The target is chorismate mutase.

Target sequence: MVINCNSIEEVRENIDRIDRQIVSLLSERGGFVKQAARFKKTADDVKAPARVEQVISKVVNLSKELGTSPKVAEAVYRAME

Starting binder sequence: MSKMEKIALEFKKKLQKLAKNPENAEDEGIEIFNETVKDLKKVDKEEEDDDGSSFILYRFILTDIILFFLSFIAFIEAKLNQ

Co-folded model of the target and the binder:
């Protein structure tokens, strides 16, 4: 939820807080993606393209609901797959 | 400076230059981002190692360029809404 700030310093503080959360979540997500590789020798390799498209579809829909660019969200999530 | 770090630096320079002309900068930025990721993945595969050092650097660099890219997109959208 984006709050109204009363100064540029307050805006920067909120951005810094959010950036820390983003880095933390990307690190955690990357850790689980690494674990998934251990299970992808047979069945998951076959289904990986479909799983990727399912994730992209969810992110695109979420972007539309939140009013952000679906193209940007898609590019970022494809980079992480 | 590693190959991946050089690729990330060139990416940031391209986006900084693109930001001077905000029209169509979002679509062009997305294309540059996609090409940068493609180059990083290629280097990661070419620099395979026994301990996964290349993949660790790849993840760090990818996170770095994602944050820069999101900041760039936010800047472009702010300029177009003025």
């Amino acid at each position: 939820m984006v709050i109204n700030c009363n100064s540029i310093e307050e805006v920067r503080e909120n951005i810094d807080r959010i950036d820390r959360q983003i880095v933390s979540l990307l690190s955690e997500r990357g850790g689980f993606v690494k674990q998934a590789a251990r299970f992808k020798k047979t069945a998951d390799d076959v289904k990986a393209p479909a799983r990727v498209e399912q994730v992209i579809s969810k992110v695109v829909n979420l972007s539309k609901e939140l009013g952000t660019s679906p193209k940007v969200a898609e590019a970022v999530y494809r980079a992480m797959e | 400076m590693s190959k991946m770090e050089k690729i990330a630096l060139e990416f940031k320079k391209k986006l900084q230059k693109l930001a001077k002309n905000p029209e169509n900068a979002e679509d062009e930025g997305i294309e540059i981002f996609n090409e940068t990721v493609k180059d990083l993945k290629k280097v990661d595969k070419e620099e395979e190692d026994d301990d996964g050092s290349s993949f660790i650097l790849y993840r760090f660099i990818l996170t770095d360029i994602i944050l820069f890219f999101l900041s760039f997109i936010a800047f472009i959208e702010a300029k177009l809404n003025q």

All structures and binding outcomes described here were predicted by computation, and none was measured.

## Variant 1

The edits were R to K at position 59 and A to G at position 74, both in binder helix 3. The starting design had no reliable placement, so neither old residue had known contacts. The variant ranked better and became the parent. K59 grazed target M80, while G74 made no lasting contact, too little to explain the predicted gain.

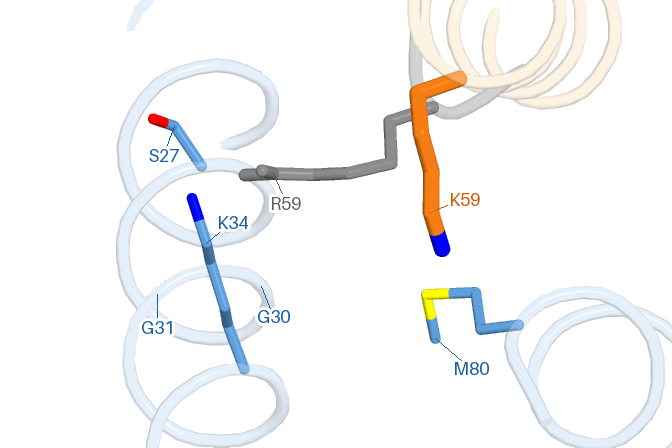
R to K at position 59 near target K34 and M80, with the old side chain gray, the new one orange and target residues blue. The close-ups each come from a single predicted structure, whose polar contacts are dashed; the description keeps to bonds found in a majority of the models.

## Variant 2

Helix 2 took E to R at position 26 and K to L at position 41. E26 had rested on target V72, and K41 had brushed target R78, A79 and E81. The pair was predicted to be harmful and was dropped. The binder no longer settled in a dependable position, possibly because reversing the charge at 26 brought a positive group near target K71.

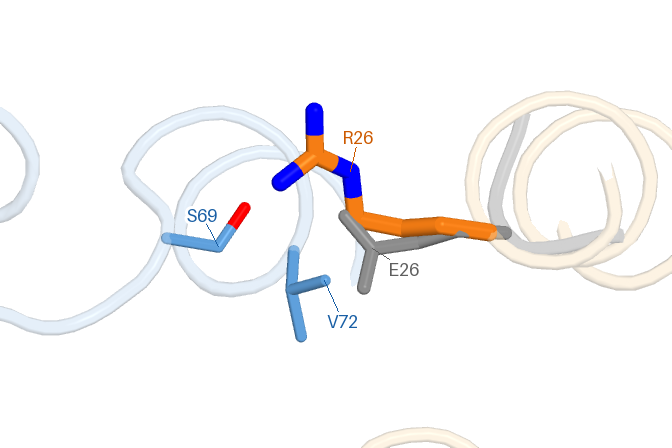
E to R at position 26, with target S69 and V72.

## Variant 3

This variant combined L to I at position 67 with S to F at position 71. L67 had lain against target I22, while binder S71 had no stable contact. The calculation strongly disfavored it, and the parent stayed. No convincing complex emerged. Isoleucine branches close to the backbone and phenylalanine is much bulkier than serine, so either could have upset packing around helix 3.

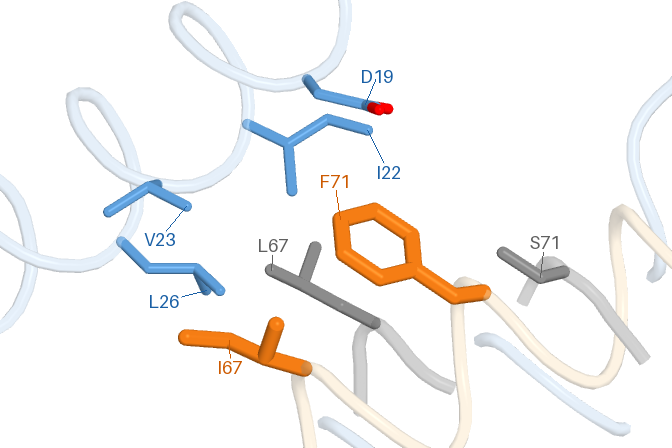
L to I at position 67 and S to F at position 71, with target D19, I22, V23 and L26.

## Variant 4

The edits were F to Y at position 33, L to F at position 62 and E to D at position 77. F33 had covered target A75, V76 and A79, L62 had also met A79, and E77 had skimmed target S69. A large predicted loss ruled the set out. The binding geometry became uncertain, perhaps because this nonpolar patch had little room for a hydroxyl or another ring.

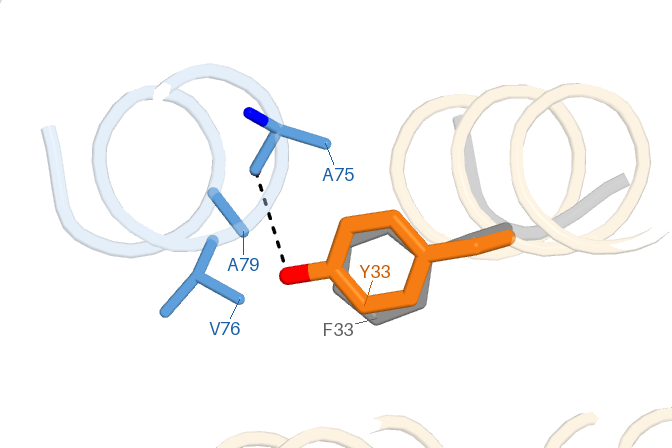
F to Y at position 33, with target A75, V76 and A79.

## Variant 5

Here the edits were N to T at position 34, F to P at position 55 and I to A at position 73. N34 had grazed target A75, F55 had no persistent contact, and I73 had leaned on target V72. The combination was predicted to be beneficial and was kept.

A73 still met V72, while T34 and P55 held no contacts. Binder E26 gained a hydrogen bond to target S69, and binder K41 gained one to the backbone of target E81. Less bulk at 73 may have let the helices settle differently, though no edit was tested alone.

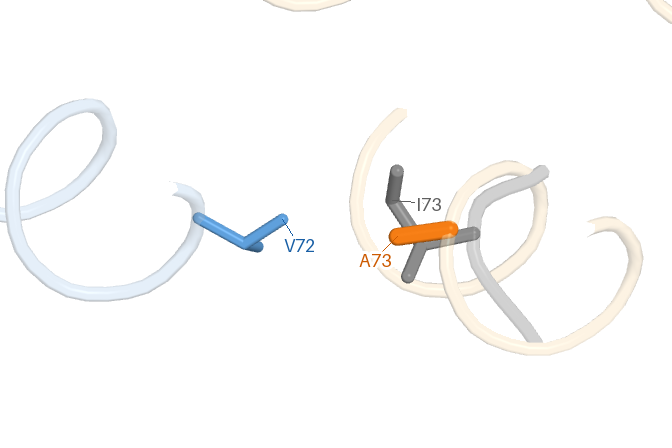
I to A at position 73, with target V72.

## Variant 6

E to I at position 26 came with I to Y at position 30. E26 had hydrogen-bonded to target S69 and touched V72, and I30 had sat against target K71 and V72. This ranked far worse and was discarded. The model could not place the binder reliably. Isoleucine cannot supply the side-chain hydrogen bond, and tyrosine may have crowded the neighboring contact.

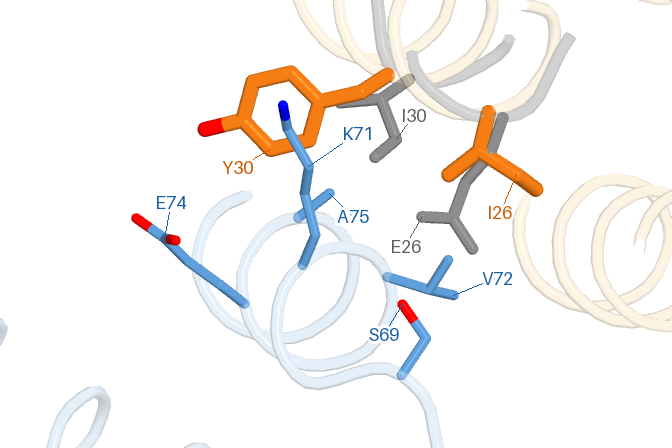
E to I at position 26 and I to Y at position 30, with target S69, K71, V72 and A75.

## Variant 7

The edits were T to S at position 36, in helix 2, and S to G at position 71, in helix 3. Neither old residue had consistently touched the target. The calculation favored the pair, which passed into the parent. The smaller replacements made no lasting contact either, so the interface offered no direct explanation.

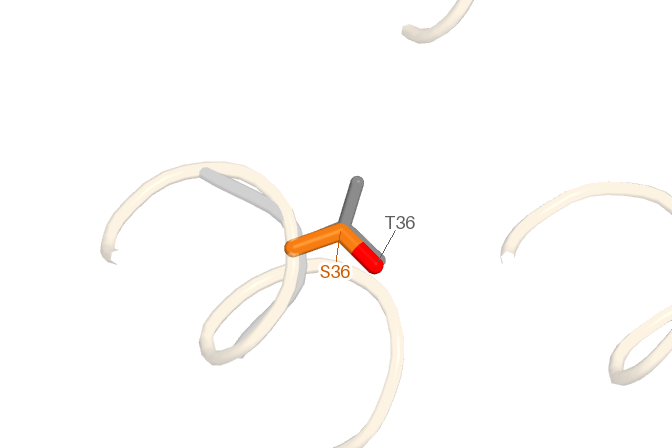
T to S at position 36, with no target residue close enough to draw.

## Variant 8

This variant carried I to L at position 30, V to I at position 37 and L to I at position 70. On the target, I30 had contacted K71 and V72, V37 had contacted A79, and L70 had brushed V72 and V76. The result was a predicted loss, and the parent stood.

L30 kept only K71, I37 stayed on A79, and I70 pressed on V76. Binder K41 gained a hydrogen bond to the backbone of target R78, but binder I66 lost target M80 and binder F69 lost target V76. Similar chemistry in different shapes apparently shifted the fit.

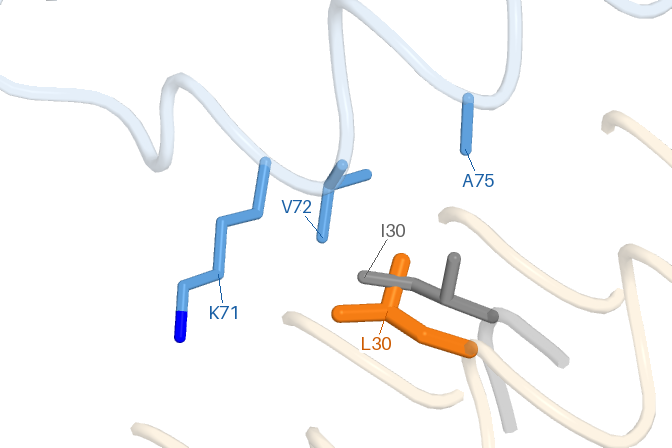
I to L at position 30, with target K71, V72 and A75.

## Variant 9

The edits were K to A at position 13, in helix 1, and F to A at position 60 and F to S at position 75, in helix 3. None of the old residues had a stable target contact. Together they were predicted to be helpful and were carried forward. The replacements made none either, and binder I66 lost target M80. The contacts did not explain the gain, though shedding bulky rings may have suited the binder's fold.

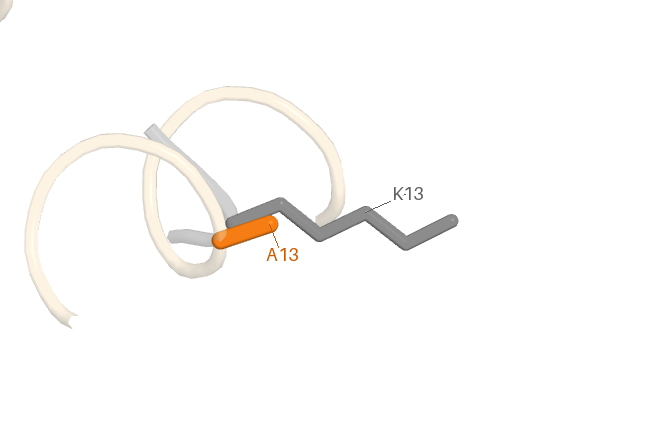
K to A at position 13, with no target residue close enough to draw.

## Variant 10

D to K at position 27 was combined with Y to F at position 58 and F to Y at position 69. D27 had formed a salt bridge with target K71, Y58 had skimmed target A79, and F69 had lain on target V72 and V76. The set was predicted to be strongly deleterious and was rejected.

K27 and F58 held no contacts, Y69 kept the old ring's partners, and binder E26 came off V72. Replacing an attractive charge pair with like charges was a plausible cause, although the other edits could have contributed.

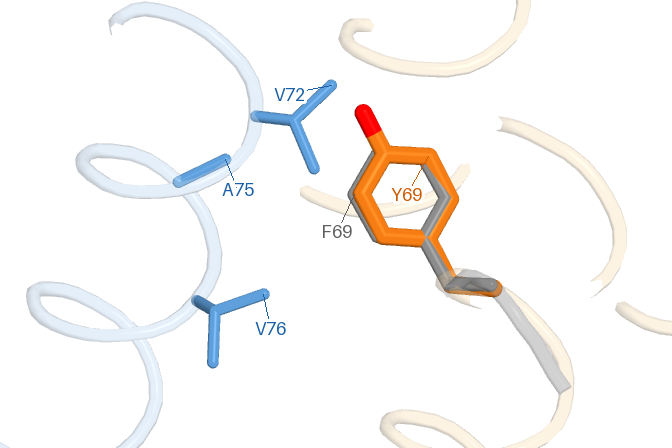
F to Y at position 69, with target V72, A75 and V76.

## Variant 11

A binder loop took E to A at position 48 and D to N at position 51, where neither acid had a lasting target contact. The edits were predicted to be neutral, so the parent remained. A48 and N51 also stayed off the target, suggesting that these charges mattered little to the interface.

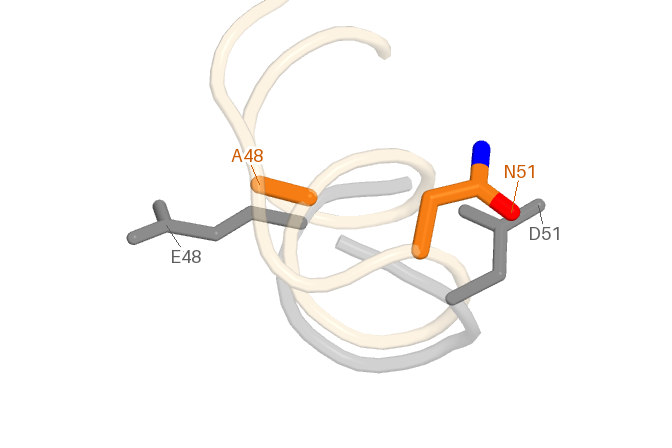
E to A at position 48 and D to N at position 51, with no target residue close enough to draw.

## Variant 12

The edits were N to G at position 24, in a loop, D to L at position 44, in helix 2, and I to M at position 65, in helix 3. None of the old residues had steadily engaged the target. This variant ranked better and replaced the parent. The new residues did not engage it either, but binder I66 regained target M80, hinting at an indirect adjustment of helix 3.

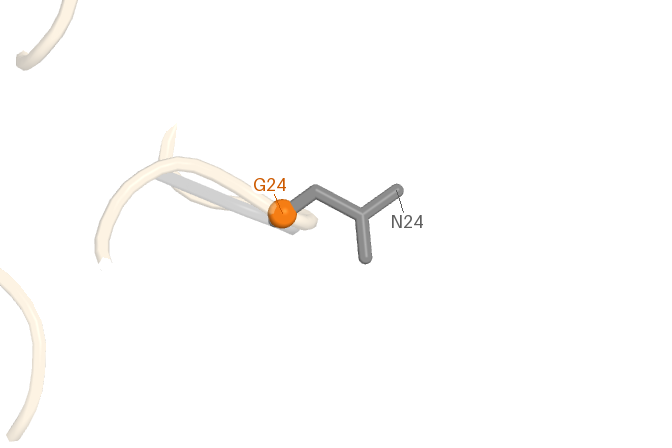
N to G at position 24, with no target residue close enough to draw.

## Variant 13

K to L at position 59 accompanied S to F at position 75, a return to the starting residue there. Neither K59 nor S75 had a persistent contact in the parent. The outcome was a large predicted loss, and both edits were dropped. L59 and F75 gained no contacts, leaving the result unexplained, though added hydrophobic surface may have disturbed the fold.

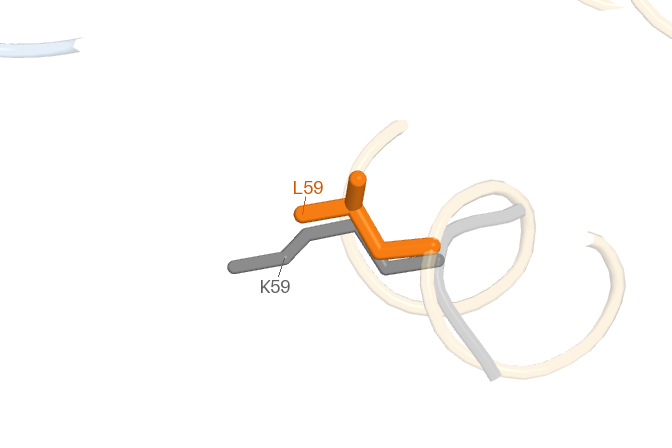
K to L at position 59, with no target residue close enough to draw.

## Variant 14

Helix 2 took D to I at position 27, F to M at position 33 and V to I at position 37. D27 had paired with target K71, F33 had covered target A75, V76 and A79, and V37 had met A79. The calculation heavily disfavored the variant, leaving the parent in place. No trustworthy placement remained, probably because the salt bridge and a broad aromatic contact were removed together.

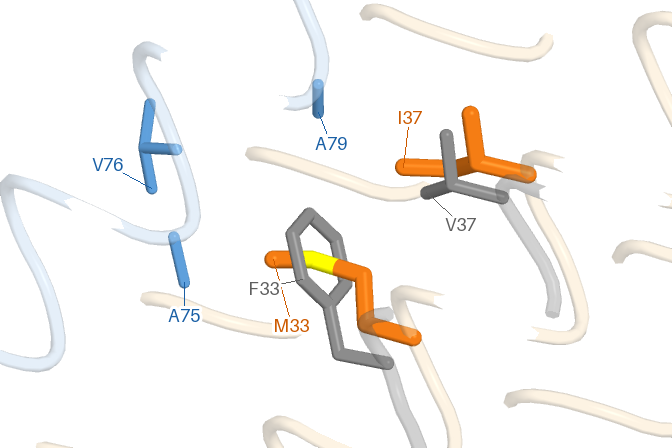
F to M at position 33 and V to I at position 37, with target A75, V76 and A79.

## Variant 15

The edits were I to F at position 66 and F to L at position 69. I66 had rested on target V76 and M80, and F69 on target V72, A75 and V76. They were predicted to be very harmful and were not kept. The binder's position became uncertain. Both sites stayed hydrophobic, suggesting that the distribution of bulk around V76 mattered.

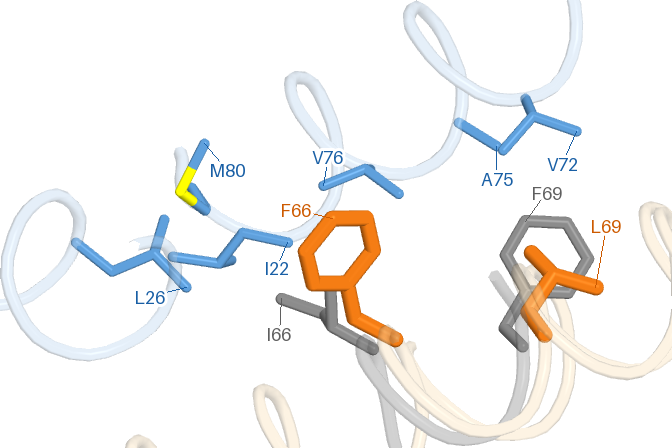
I to F at position 66 and F to L at position 69, with target V72, V76 and M80.

## Variant 16

I to K at position 30 came with L to W at position 70. I30 had contacted target K71 and V72, while L70 had only brushed target V72 and V76. The pair ranked far worse and was set aside. No reliable complex was modelled. Lysine may have been repelled by target K71, and tryptophan may have been too large for its site.

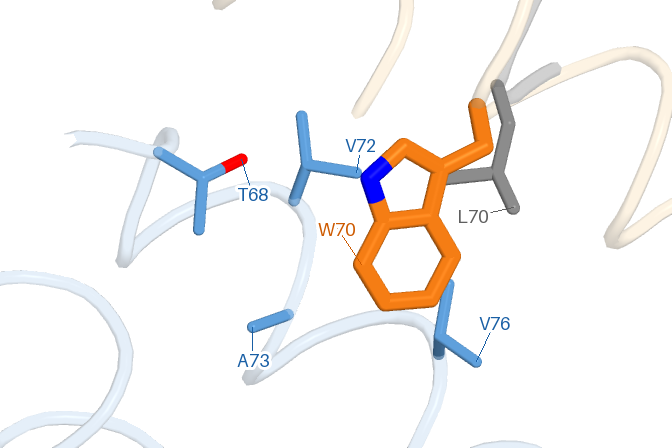
L to W at position 70, with target V72, A73 and V76.

## Variant 17

This variant carried V to I at position 37, Y to D at position 58 and I to L at position 66. On the target, V37 had met A79, Y58 had grazed it, and I66 had spanned V76 and M80. It was predicted to be highly deleterious, and the parent stayed.

I37 kept A79, D58 held no contact, and L66 kept only V76. Binder F33 also lost V76, while binder K41 gained a hydrogen bond to the backbone of target R78. As in variant 8, that bond apparently could not offset poorer nonpolar packing.

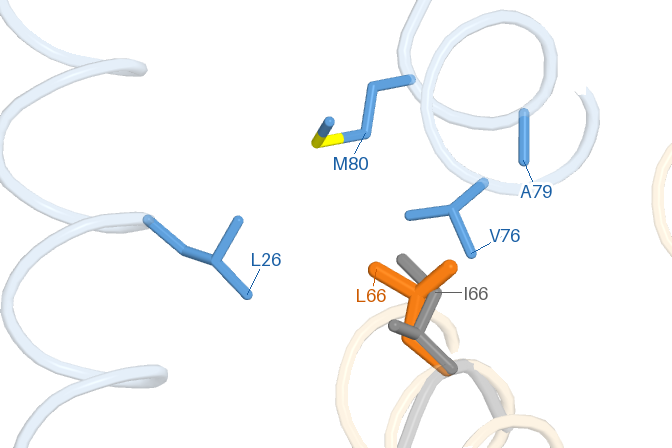
I to L at position 66, with target L26, V76, A79 and M80.

## Variant 18

F to A at position 33 was paired with V to I at position 37. F33 had covered target A75, V76 and A79, and V37 had touched A79. A large predicted loss followed, and neither edit was kept. A33 no longer reached the target, I37 stayed on A79, and binder K41 lost its hydrogen bond to the A79 backbone. The missing ring was the likeliest cause, although every variant containing I37 had ranked worse.

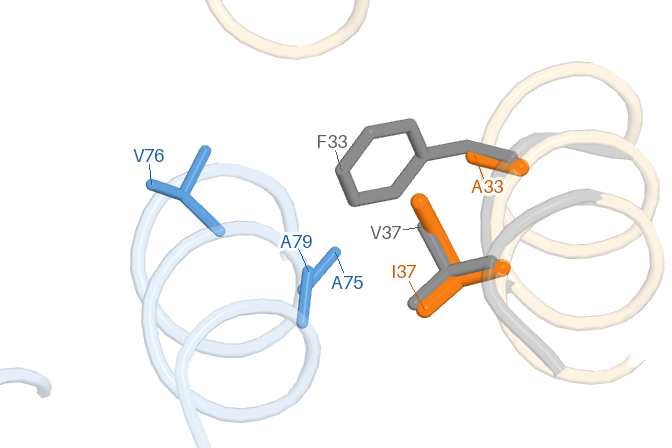
F to A at position 33 and V to I at position 37, with target A75, V76 and A79.

## Variant 19

The edits were L to R at position 67 and F to M at position 69. L67 had lain against target D19 and I22, and F69 against target V72, A75 and V76. The pair was predicted to be harmless but no better, so the parent was retained.

R67 stayed against D19 and formed a salt bridge with it, while M69 kept only V72. Binder T63, I66 and L70 gained contacts with target V23, L26 and I22, respectively. These additions may have balanced the lost packing.

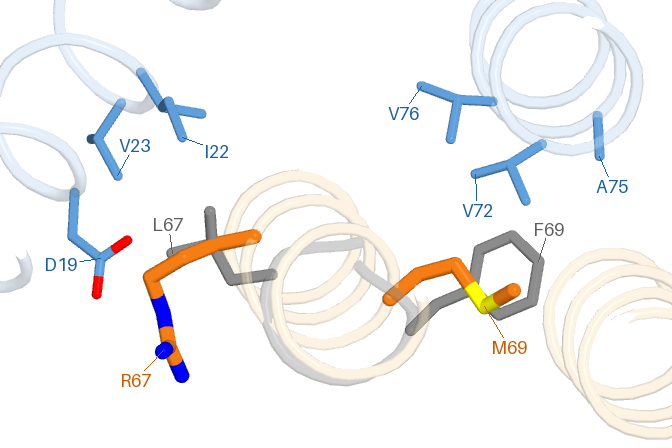
L to R at position 67 and F to M at position 69, with target D19, I22, V72 and V76.

## What the predictions favor

The best design was variant 12, which accumulated the edits of variants 1, 5, 7, 9 and 12. It ranked far better than the start and had a confidently predicted interface.

Final binder sequence: MSKMEKIALEFKAKLQKLAKNPEGAEDEGIEIFTESVKDLKKVLKEEEDDDGSSPILYKAILTDMILFFLGFAGSIEAKLNQ

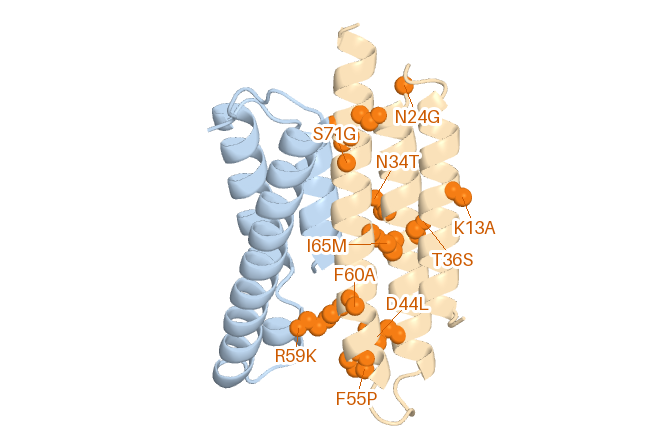
The whole final complex, with the target pale blue, the binder pale orange and side chains that differ from the start as orange spheres.

The predictions favored close nonpolar packing by binder helices 2 and 3 along target V72, A75, V76, A79 and M80. In the binder, that meant phenylalanines at 33 and 69, aliphatic residues at I30, V37, L62 and I66, and a small residue at 73. Binder L67 extended the interface to target D19 and I22, and arginine was tolerated there when paired with methionine at 69.

Around this core, the predictions favored acids at binder positions 26 and 27, for a hydrogen bond to target S69 and a salt bridge to target K71. At the other end, binder K41 hydrogen-bonded to the backbone of target A79.

Edits always came in groups, so individual preferences remain inferences. The calculations argued against removing those acids, placing positive charge near target K71, replacing binder F33, adding large rings at binder positions 30, 62, 66 or 70, and treating leucine, isoleucine and valine as interchangeable. Most retained edits lay outside the direct contacts and many reduced side-chain size, so the predictions favored preserving the contact face while adjusting the binder around it.